A binder to this site on a DUF4878 domain-containing protein, from an unclassified Armatimonadota bacterium, must satisfy two kinds of chemistry at once. Helices and neighboring strands expose leucine, proline and aromatic side chains, which favor burial, among glutamines and arginines, which are costly to strip of water. The problem is to cover the first group without leaving the second short of partners.

Target sequence: MSILTLAVFGQAQNTGPESAIRQYHQALLASPAGEDLGPVIPQQNPGATQPFNQLIGQLLRAGAQVRFGRITKQLPDATVEVAYLRPNGETWAFLYVLRREQGVWRVDVEQTARGSLNRS

Starting nanobody sequence: QVQLVETGGGLVQAGGSLRLSCAASGRDIYLYIFAWFRQAPGTEREFVALITPLGDTNYADSVKGRFVISRDNDKNMAYLQMNSLKSEDTAIYYCGAAEFSDDDDADDPSEYSYWGQGTQVTVSS

Backbone model:
Amino acid sequence: MSILTLAVFGQAQNTGPESAIRQYHQALLASPAGEDLGPVIPQQNPGATQPFNQLIGQLLRAGAQVRFGRITKQLPDATVEVAYLRPNGETWAFLYVLRREQGVWRVDVEQTARGSLNRS
Amino acid sequence: QVQLVETGGGLVQAGGSLRLSCAASGRDIYLYIFAWFRQAPGTEREFVALITPLGDTNYADSVKGRFVISRDNDKNMAYLQMNSLKSEDTAIYYCGAAEFSDDDDADDPSEYSYWGQGTQVTVSS
Repeated sequence: MSILTLAVFGQAQNTGPESAIRQYHQALLASPAGEDLGPVIPQQNPGATQPFNQLIGQLLRAGAQVRFGRITKQLPDATVEVAYLRPNGETWAFLYVLRREQGVWRVDVEQTARGSLNRS
Repeated sequence: QVQLVETGGGLVQAGGSLRLSCAASGRDIYLYIFAWFRQAPGTEREFVALITPLGDTNYADSVKGRFVISRDNDKNMAYLQMNSLKSEDTAIYYCGAAEFSDDDDADDPSEYSYWGQGTQVTVSS
């Protein structure tokens, strides 16, 4: 039995900020053109977030290891440190911004991109 | 929203080397593709090289093996190292920036929203 078999069966459960980020990552992998971004805050200007979505999607497709760091919750808001470790040793780090709306955590991609902890 | 300033142009002997720099200012510079284009009098802007946020590069056939593009995301800089220069490399060199996308037409100048003022490179025989 793999850990994936212990995942929620039937309905996806967005049980926390980390889960929302994992669903965002899965959506980027499943929909490379960005047609479904998973649990994100809707943007008035989708073009403002498209470059960030592209960057994260390419990091994931290139095999970056994802590491979650500090999670800070102040309902309805949260932040999560996320690092992407490329096989070539390069690390990209971001402070993800999330908001809980009607029981669902959603990634604020625009604020996440602007608050980056970017490293080469 | 993005401003670009090229430096490093000048006069150089054929066979010599020159390094161009492009300083970018603005928000979220790390999310931009940088490219170098060049233009000789009476011609259209010609693609030279590009580099993506993740460091992937592409070069025009005429410069491949001689020119190297690089970037420094901490300093918001892009560079073009030009080696083995030839007289046909004489041109005004422009730095361009475009938002990161998976568009394969990034060698087209119409894809770039921001441009620098250009820097002259003259290769003497």

All structures and binding effects described here are inferred by computation, and none has been observed experimentally. Residues are numbered sequentially along each chain, without an antibody numbering scheme. Each trial modifies the working design, the best variant up to that point.

## Trial 1: Positions 31 and 102

L31M/D102S alters two binder loops. L31, in CDR1, rests against the target's P51, F52 and L55, while D102, in CDR3, lies against target Q54. The pair is predicted to be strongly deleterious, and the starting design is kept. The variant has no reliable bound arrangement. Flexible methionine may fill the nonpolar patch less well than branched leucine, but the serine could also be responsible.

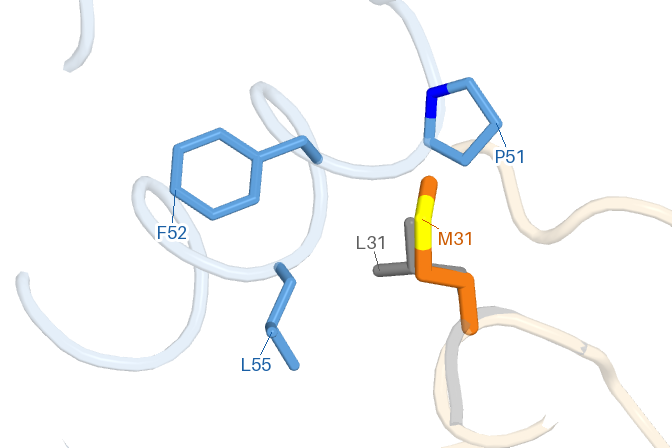
L31M, overlaid on the earlier design's pose beside target P51, F52 and L55, with the old side chain in gray, the new one in orange and target residues in blue. In every panel, a dashed line is a polar contact in that particular model; the text counts only contacts that most of the models share.

## Trial 2: Position 27

R27Y replaces a CDR1 arginine that lies against the target's R114, bringing two positive charges close together. The variant outperforms in silico and becomes the working design. Y27 makes no lasting contact with the target, so the gain probably comes from relieving charge repulsion.

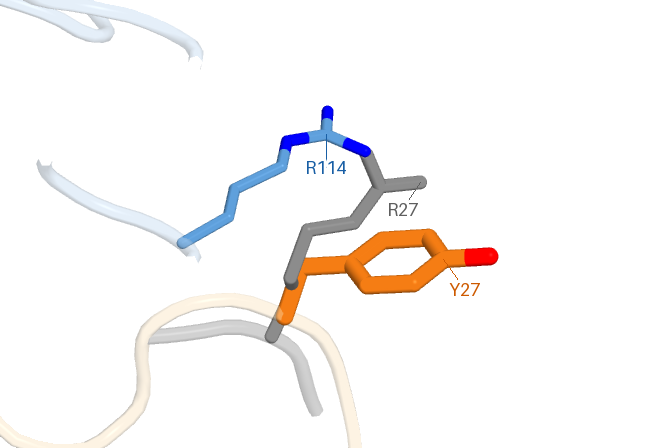
R27Y and target R114.

## Trial 3: Position 101

S101T adds a methyl group to a CDR3 serine that only grazes target Q54. The substitution is predicted to weaken binding severely and is discarded. The model no longer places the nanobody with confidence, which so marginal a contact does not explain. Threonine's branching next to the backbone might disturb the loop's shape.

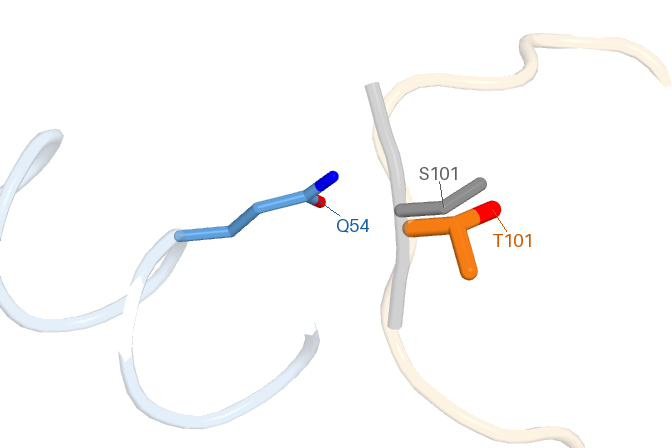
S101T and target Q54.

## Trial 4: Positions 28 and 30

D28G/Y30R changes adjacent parts of CDR1. D28 brushes the target's A113 and R114. Y30 nestles against target L55, W92, F94 and R119 and hydrogen-bonds to the backbone of A113. The combination is predicted to be highly damaging, leaving the working design unchanged. No dependable complex emerges. Arginine would put a positive charge in a largely nonpolar site near R119, and glycine could loosen the loop, so either may be at fault.

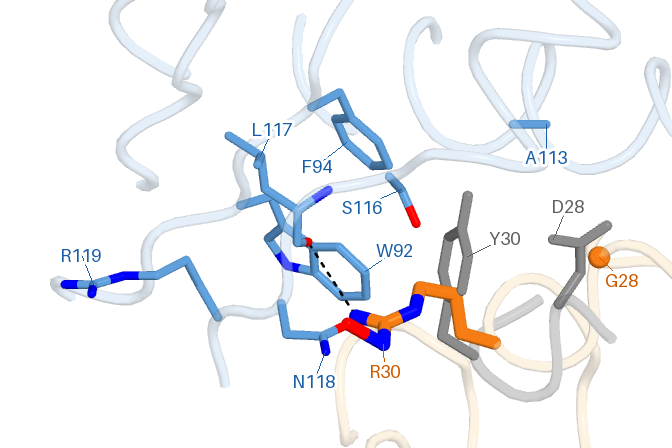
Y30R and D28G, with target residues including W92, F94, A113 and R119.

## Trial 5: Position 100

F100Y adds a hydroxyl to the CDR3 ring that lies on target Q54, L55 and Q58. This variant underperforms badly in silico and is set aside. Its position on the target is uncertain, so the contacts offer no explanation. A hydroxyl needs water or a bonding partner, and in this version of the interface it may be hard to accommodate.

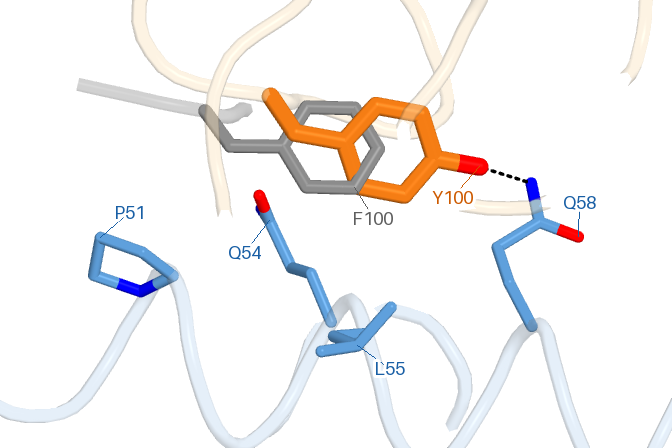
F100Y with target P51, Q54, L55 and Q58.

## Trial 6: Positions 28 and 100

D28Y/F100Y pairs the same CDR3 substitution with a tyrosine in CDR1. Beforehand, D28 makes only glancing contact with target A113 and R114, and F100 covers target Q54, L55 and Q58. Together the substitutions are predicted to be beneficial, and both enter the working design.

Y28 lies against the target's A48, A113 and R114 and forms a hydrogen bond with R114. Y100 sits on P51, Q54 and L55, and binder E99 gains contact with target G47. Because F100Y alone fares poorly, the comparison credits D28Y with the rescue. Its larger side chain plausibly anchors CDR1 on a surface that aspartate hardly reaches. Whether tyrosine is better than phenylalanine at position 100 remains open.

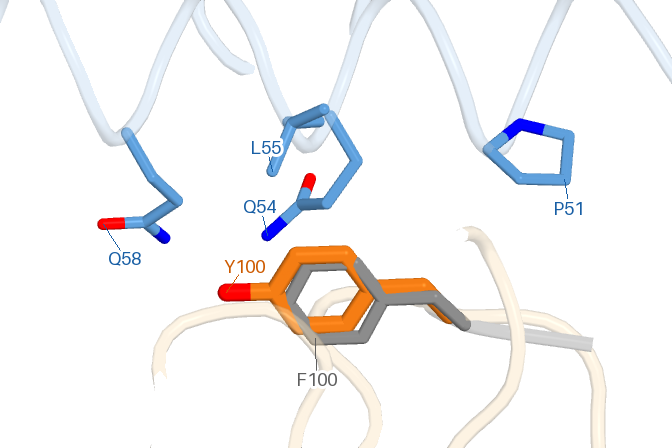
F100Y in the double variant, with target P51, Q54, L55 and Q58.

## Trial 7: Position 101

S101Q puts a longer polar side chain in place of the CDR3 serine that skims target Q54. The change is predicted to be neutral, and serine stays. Q101 touches Q54 just as lightly. Since glutamine is larger than threonine, bulk alone is unlikely to explain trial 3, although the working design has changed in between.

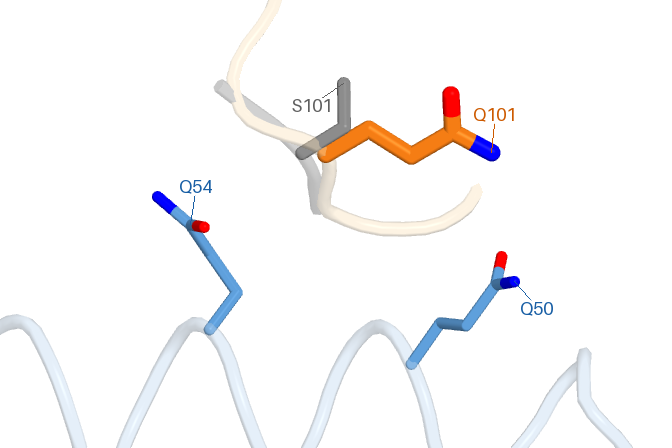
S101Q with target Q50 and Q54.

## Trial 8: Positions 28 and 100

Y28F/Y100L removes a hydroxyl in CDR1 and an aromatic ring in CDR3. Y28 contacts target A48, A113 and R114, with a hydrogen bond to the arginine, while Y100 covers target P51, Q54 and L55. A large weakening of binding is predicted, and neither substitution is retained. The model finds no convincing placement. Leucine may cover the helix less well than a flat ring, but its effect cannot be separated from that of F28.

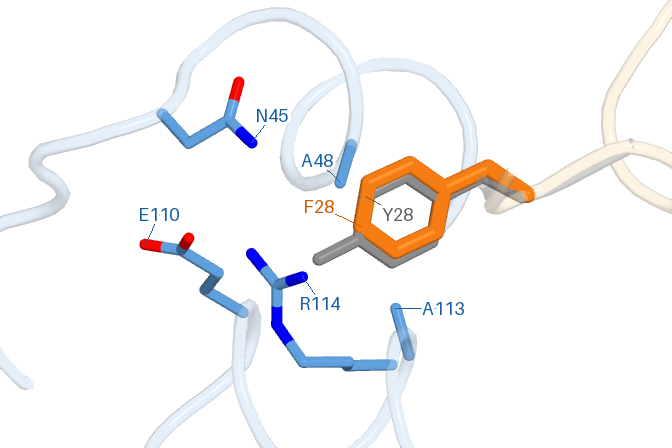
Y28F with target residues including A48, A113 and R114.

## Trial 9: Positions 30, 100 and 102

Y30W/Y100F/D102Q exchanges two rings and neutralizes an acid. Binder Y30 rests on target L55, W92 and F94 and bonds to the A113 backbone. In CDR3, Y100 lies on target P51, Q54 and L55, and D102 now only skirts Q54. The triple variant is predicted to be severely deleterious and is dropped. It yields no trustworthy complex. Phenylalanine has already served at position 100, so suspicion falls more on the other changes, especially a tryptophan that may be unable to reproduce tyrosine's fit and hydrogen bond.

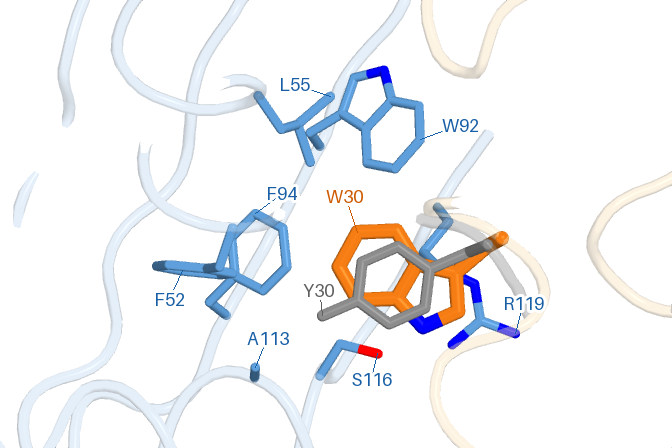
Y30W, overlaid on the earlier design's pose, with target residues including L55, W92, F94 and A113.

## Trial 10: Positions 28, 30 and 107

Y28F/Y30F/D107R strips the hydroxyls from two CDR1 tyrosines and reverses a charge in CDR3. Y28 hydrogen-bonds to target R114 and Y30 to the backbone of target A113, each amid nonpolar contacts. D107 has no regular partner on the target. In silico the variant underperforms by a wide margin, so the working design stands. Its binding mode is unresolved. Losing both hydrogen bonds could leave CDR1 poorly located, and the added positive charge may be unwelcome near a site bearing arginines.

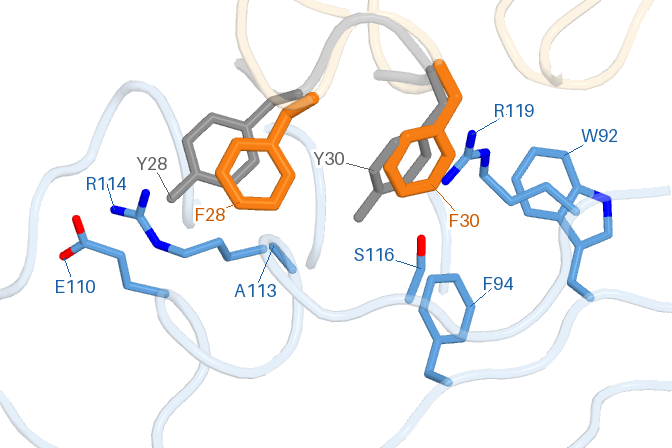
Y30F and Y28F, overlaid on the earlier design's pose, with target residues including W92, F94, A113 and R114.

## Trial 11: Positions 27, 101 and 106

Y27E/S101Q/A106L places an acid in CDR1 and enlarges two CDR3 residues. Y27 at this stage grazes target R114, S101 grazes target Q54, and A106 has no persistent target contact. The set is predicted to be advantageous, and all three substitutions are carried forward.

E27 forms a salt bridge with R114, while Q101 remains marginal and L106 makes no stable contact. The ion pair is the likeliest source of the gain, since the position that first repelled the arginine now attracts it and S101Q alone is neutral. An indirect contribution from L106 cannot be excluded.

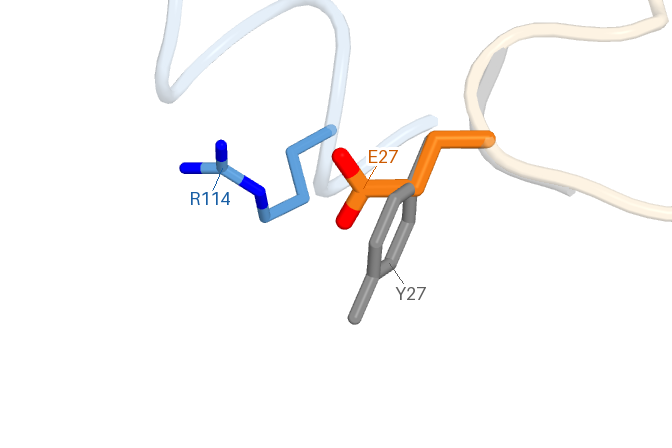
Y27E and target R114.

## Trial 12: Positions 28 and 99

Y28H/E99Y shrinks a CDR1 ring and adds a new ring to CDR3. Y28 lies against target A48, A113 and R114 and hydrogen-bonds to the last of these, while E99 touches target G47. The pair is predicted to be very damaging and is not adopted.

H28 keeps the same neighbors but lacks the hydrogen bond. Y99 reaches both G47 and P51, and binder Y100 picks up target Q58, so broader contact does not ensure a better design. Polar histidine may suit the alanine surface poorly, or the loss of the acid at position 99 may matter. The contacts do not distinguish these possibilities.

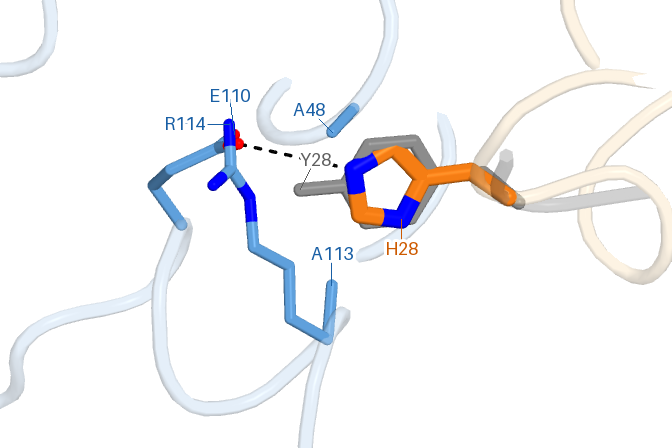
Y28H with target A48, E110, A113 and R114.

## Trial 13: Positions 27 and 28

E27D/Y28L shortens the CDR1 acid that pairs with target R114. It also puts an aliphatic side chain in place of the tyrosine that covers target A48, A113 and R114 and bonds to the arginine. This variant is predicted to strengthen binding and takes over as the working design.

D27 preserves the salt bridge, and L28 contacts the same target residues without a hydrogen bond. That bond is therefore dispensable here, and its loss is unlikely to be the whole explanation for trials 8, 10 and 12. Leucine may fit well against the alanines and the hydrocarbon stem of R114, while aspartate has less flexibility to give up than glutamate. The gain cannot be assigned to either alone.

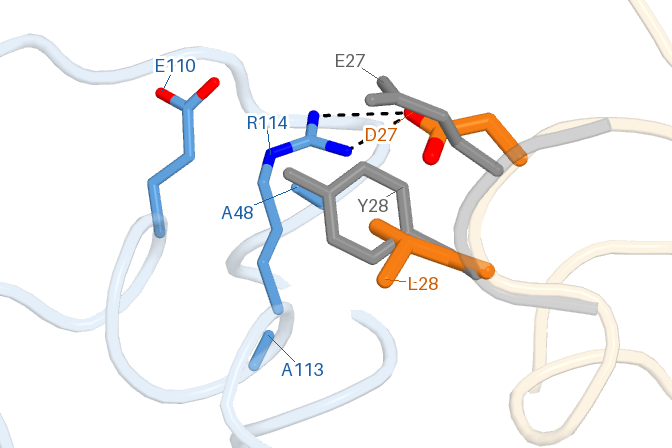
Y28L and E27D with target A48, E110, A113 and R114.

## Trial 14: Positions 28, 100 and 102

L28D/Y100H/D102S brings smaller polar residues to both loops. L28 covers target A48, A113 and R114, Y100 covers target P51, Q54 and L55, and D102 is at the fringe of Q54. The predicted effect is strongly deleterious, and the variant is rejected. No well-defined complex is obtained. Aspartate at position 28 hardly reached the target in earlier designs, and histidine offers less nonpolar surface than tyrosine, so two areas of packing may erode together.

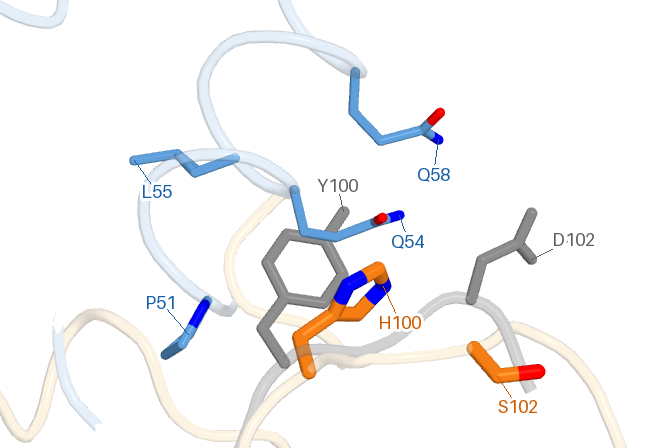
Y100H and D102S, overlaid on the earlier design's pose, with target P51, Q54, L55 and Q58.

## Trial 15: Positions 27, 100 and 101

D27Q/Y100R/Q101E redistributes charge across the binder. D27 is paired with target R114, Y100 rests on target P51, Q54 and L55, and Q101 lightly touches target Q50 and Q54. The variant greatly underperforms the working design in silico and goes no further. Its docking is too uncertain to assign contacts. Glutamine cannot form the salt bridge, and arginine would set a charge against proline and leucine, both plausible costs.

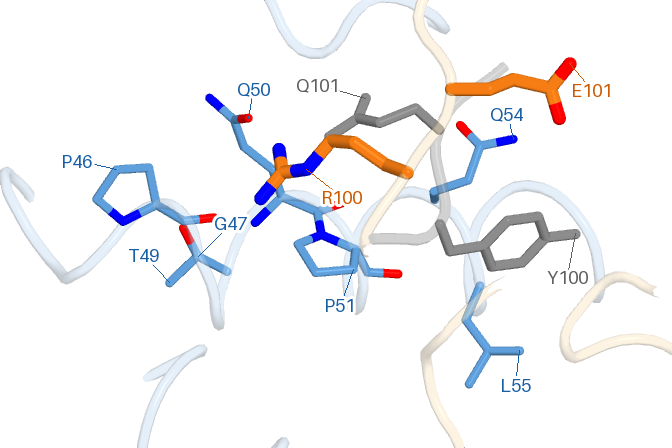
Y100R and Q101E, overlaid on the earlier design's pose, with target residues including Q50, P51, Q54 and L55.

## Trial 16: Positions 30, 102 and 113

Y30F/D102S/S113D removes a CDR1 hydroxyl and relocates an acid within CDR3. Y30 contacts target L55, W92, F94 and S116 and bonds to the backbone of target A113. D102 brushes target Q54, and the binder's own S113 has no consistent target contact. Binding is predicted to weaken, though less drastically than in the preceding trial, and the substitutions are left out.

F30 still lies on L55, W92 and F94, with R119 as a neighbor in place of S116, but the backbone hydrogen bond is gone. S102 remains peripheral, and D113 finds no steady partner. The missing bond is the most evident cause, suggesting that the ring supplies packing while the hydroxyl helps fix its position. The other substitutions may contribute.

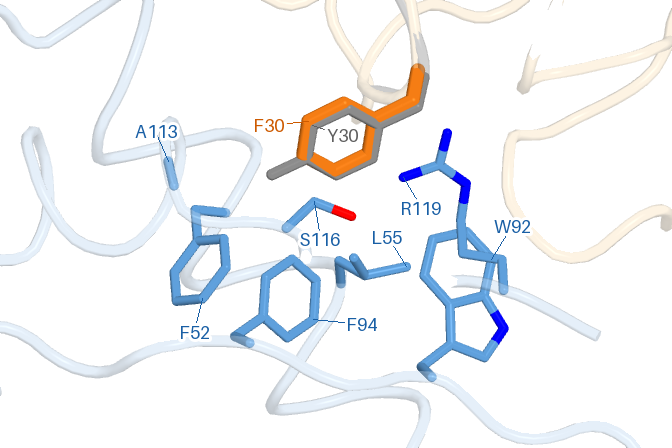
Y30F with target residues including L55, W92, F94, A113 and R119.

## Trial 17: Positions 27 and 100

D27Y/Y100P replaces the CDR1 acid paired with target R114 and the CDR3 ring lying on target P51, Q54 and L55. The pair is predicted to be highly damaging, and the working design is retained. The model cannot settle on a bound orientation. Tyrosine at position 27 is compatible with earlier designs, though it forfeits the salt bridge. Proline may be the greater burden, because it removes the aromatic surface and constrains the loop backbone.

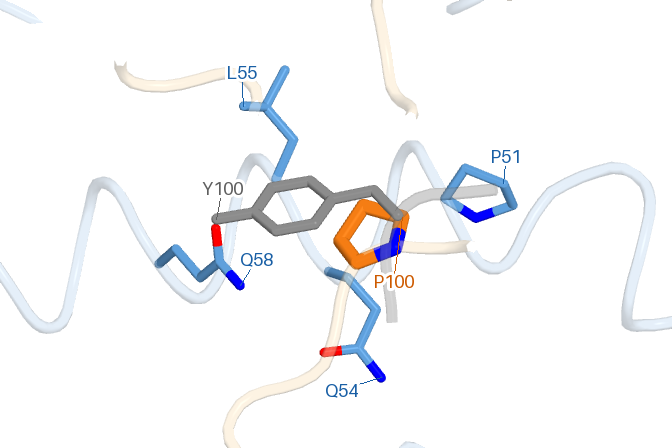
Y100P with target P51, Q54, L55 and Q58.

## What the site favors

The best design overall is that of trial 13, which differs from the start by R27D/D28L/F100Y/S101Q/A106L. It far outperforms the starting nanobody in silico, and its interface is modelled with confidence.

Final nanobody sequence: QVQLVETGGGLVQAGGSLRLSCAASGDLIYLYIFAWFRQAPGTEREFVALITPLGDTNYADSVKGRFVISRDNDKNMAYLQMNSLKSEDTAIYYCGAAEYQDDDDLDDPSEYSYWGQGTQVTVSS

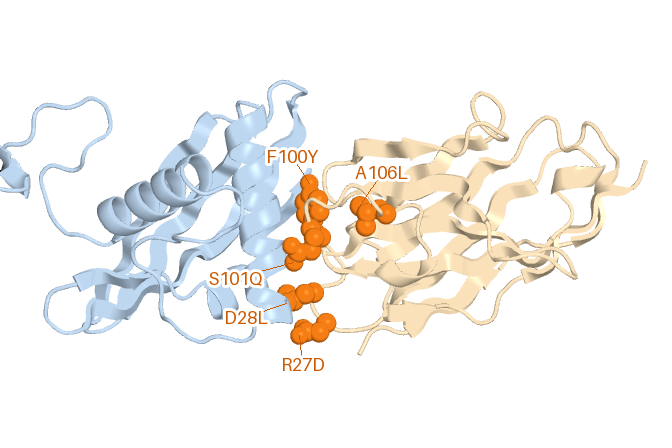
The whole final complex, with the target in pale blue, the binder in pale orange and side chains that differ from the start as orange spheres.

The predictions favor a nonpolar center with a few well-placed polar groups. In CDR1, position 27 is best served by an acid facing target R114, and position 28 by leucine or tyrosine covering target A48, A113 and R114. Position 30 favors tyrosine, which both packs against target L55, W92 and F94 and bonds to the A113 backbone. Binder L31 covers target P51, F52 and L55.

In CDR2, binder L54 contacts target L55, Q58, L59, R86 and W92 and makes a backbone hydrogen bond to R86, although no trial tests its importance. In CDR3, E99 meets target G47 and P51, and position 100 favors a six-membered aromatic ring on target P51, Q54 and L55. Tyrosine succeeds there only alongside a side chain that packs at position 28. Binder Q101 and L106 have no demonstrated benefit of their own.

The predictions argue most directly against a positive charge beside target R114 and against threonine at binder position 101. With less certainty, because the substitutions come in combinations, they also disfavor replacing binder Y30 or L31, putting small or polar residues at position 28, and using leucine, histidine, arginine or proline at position 100.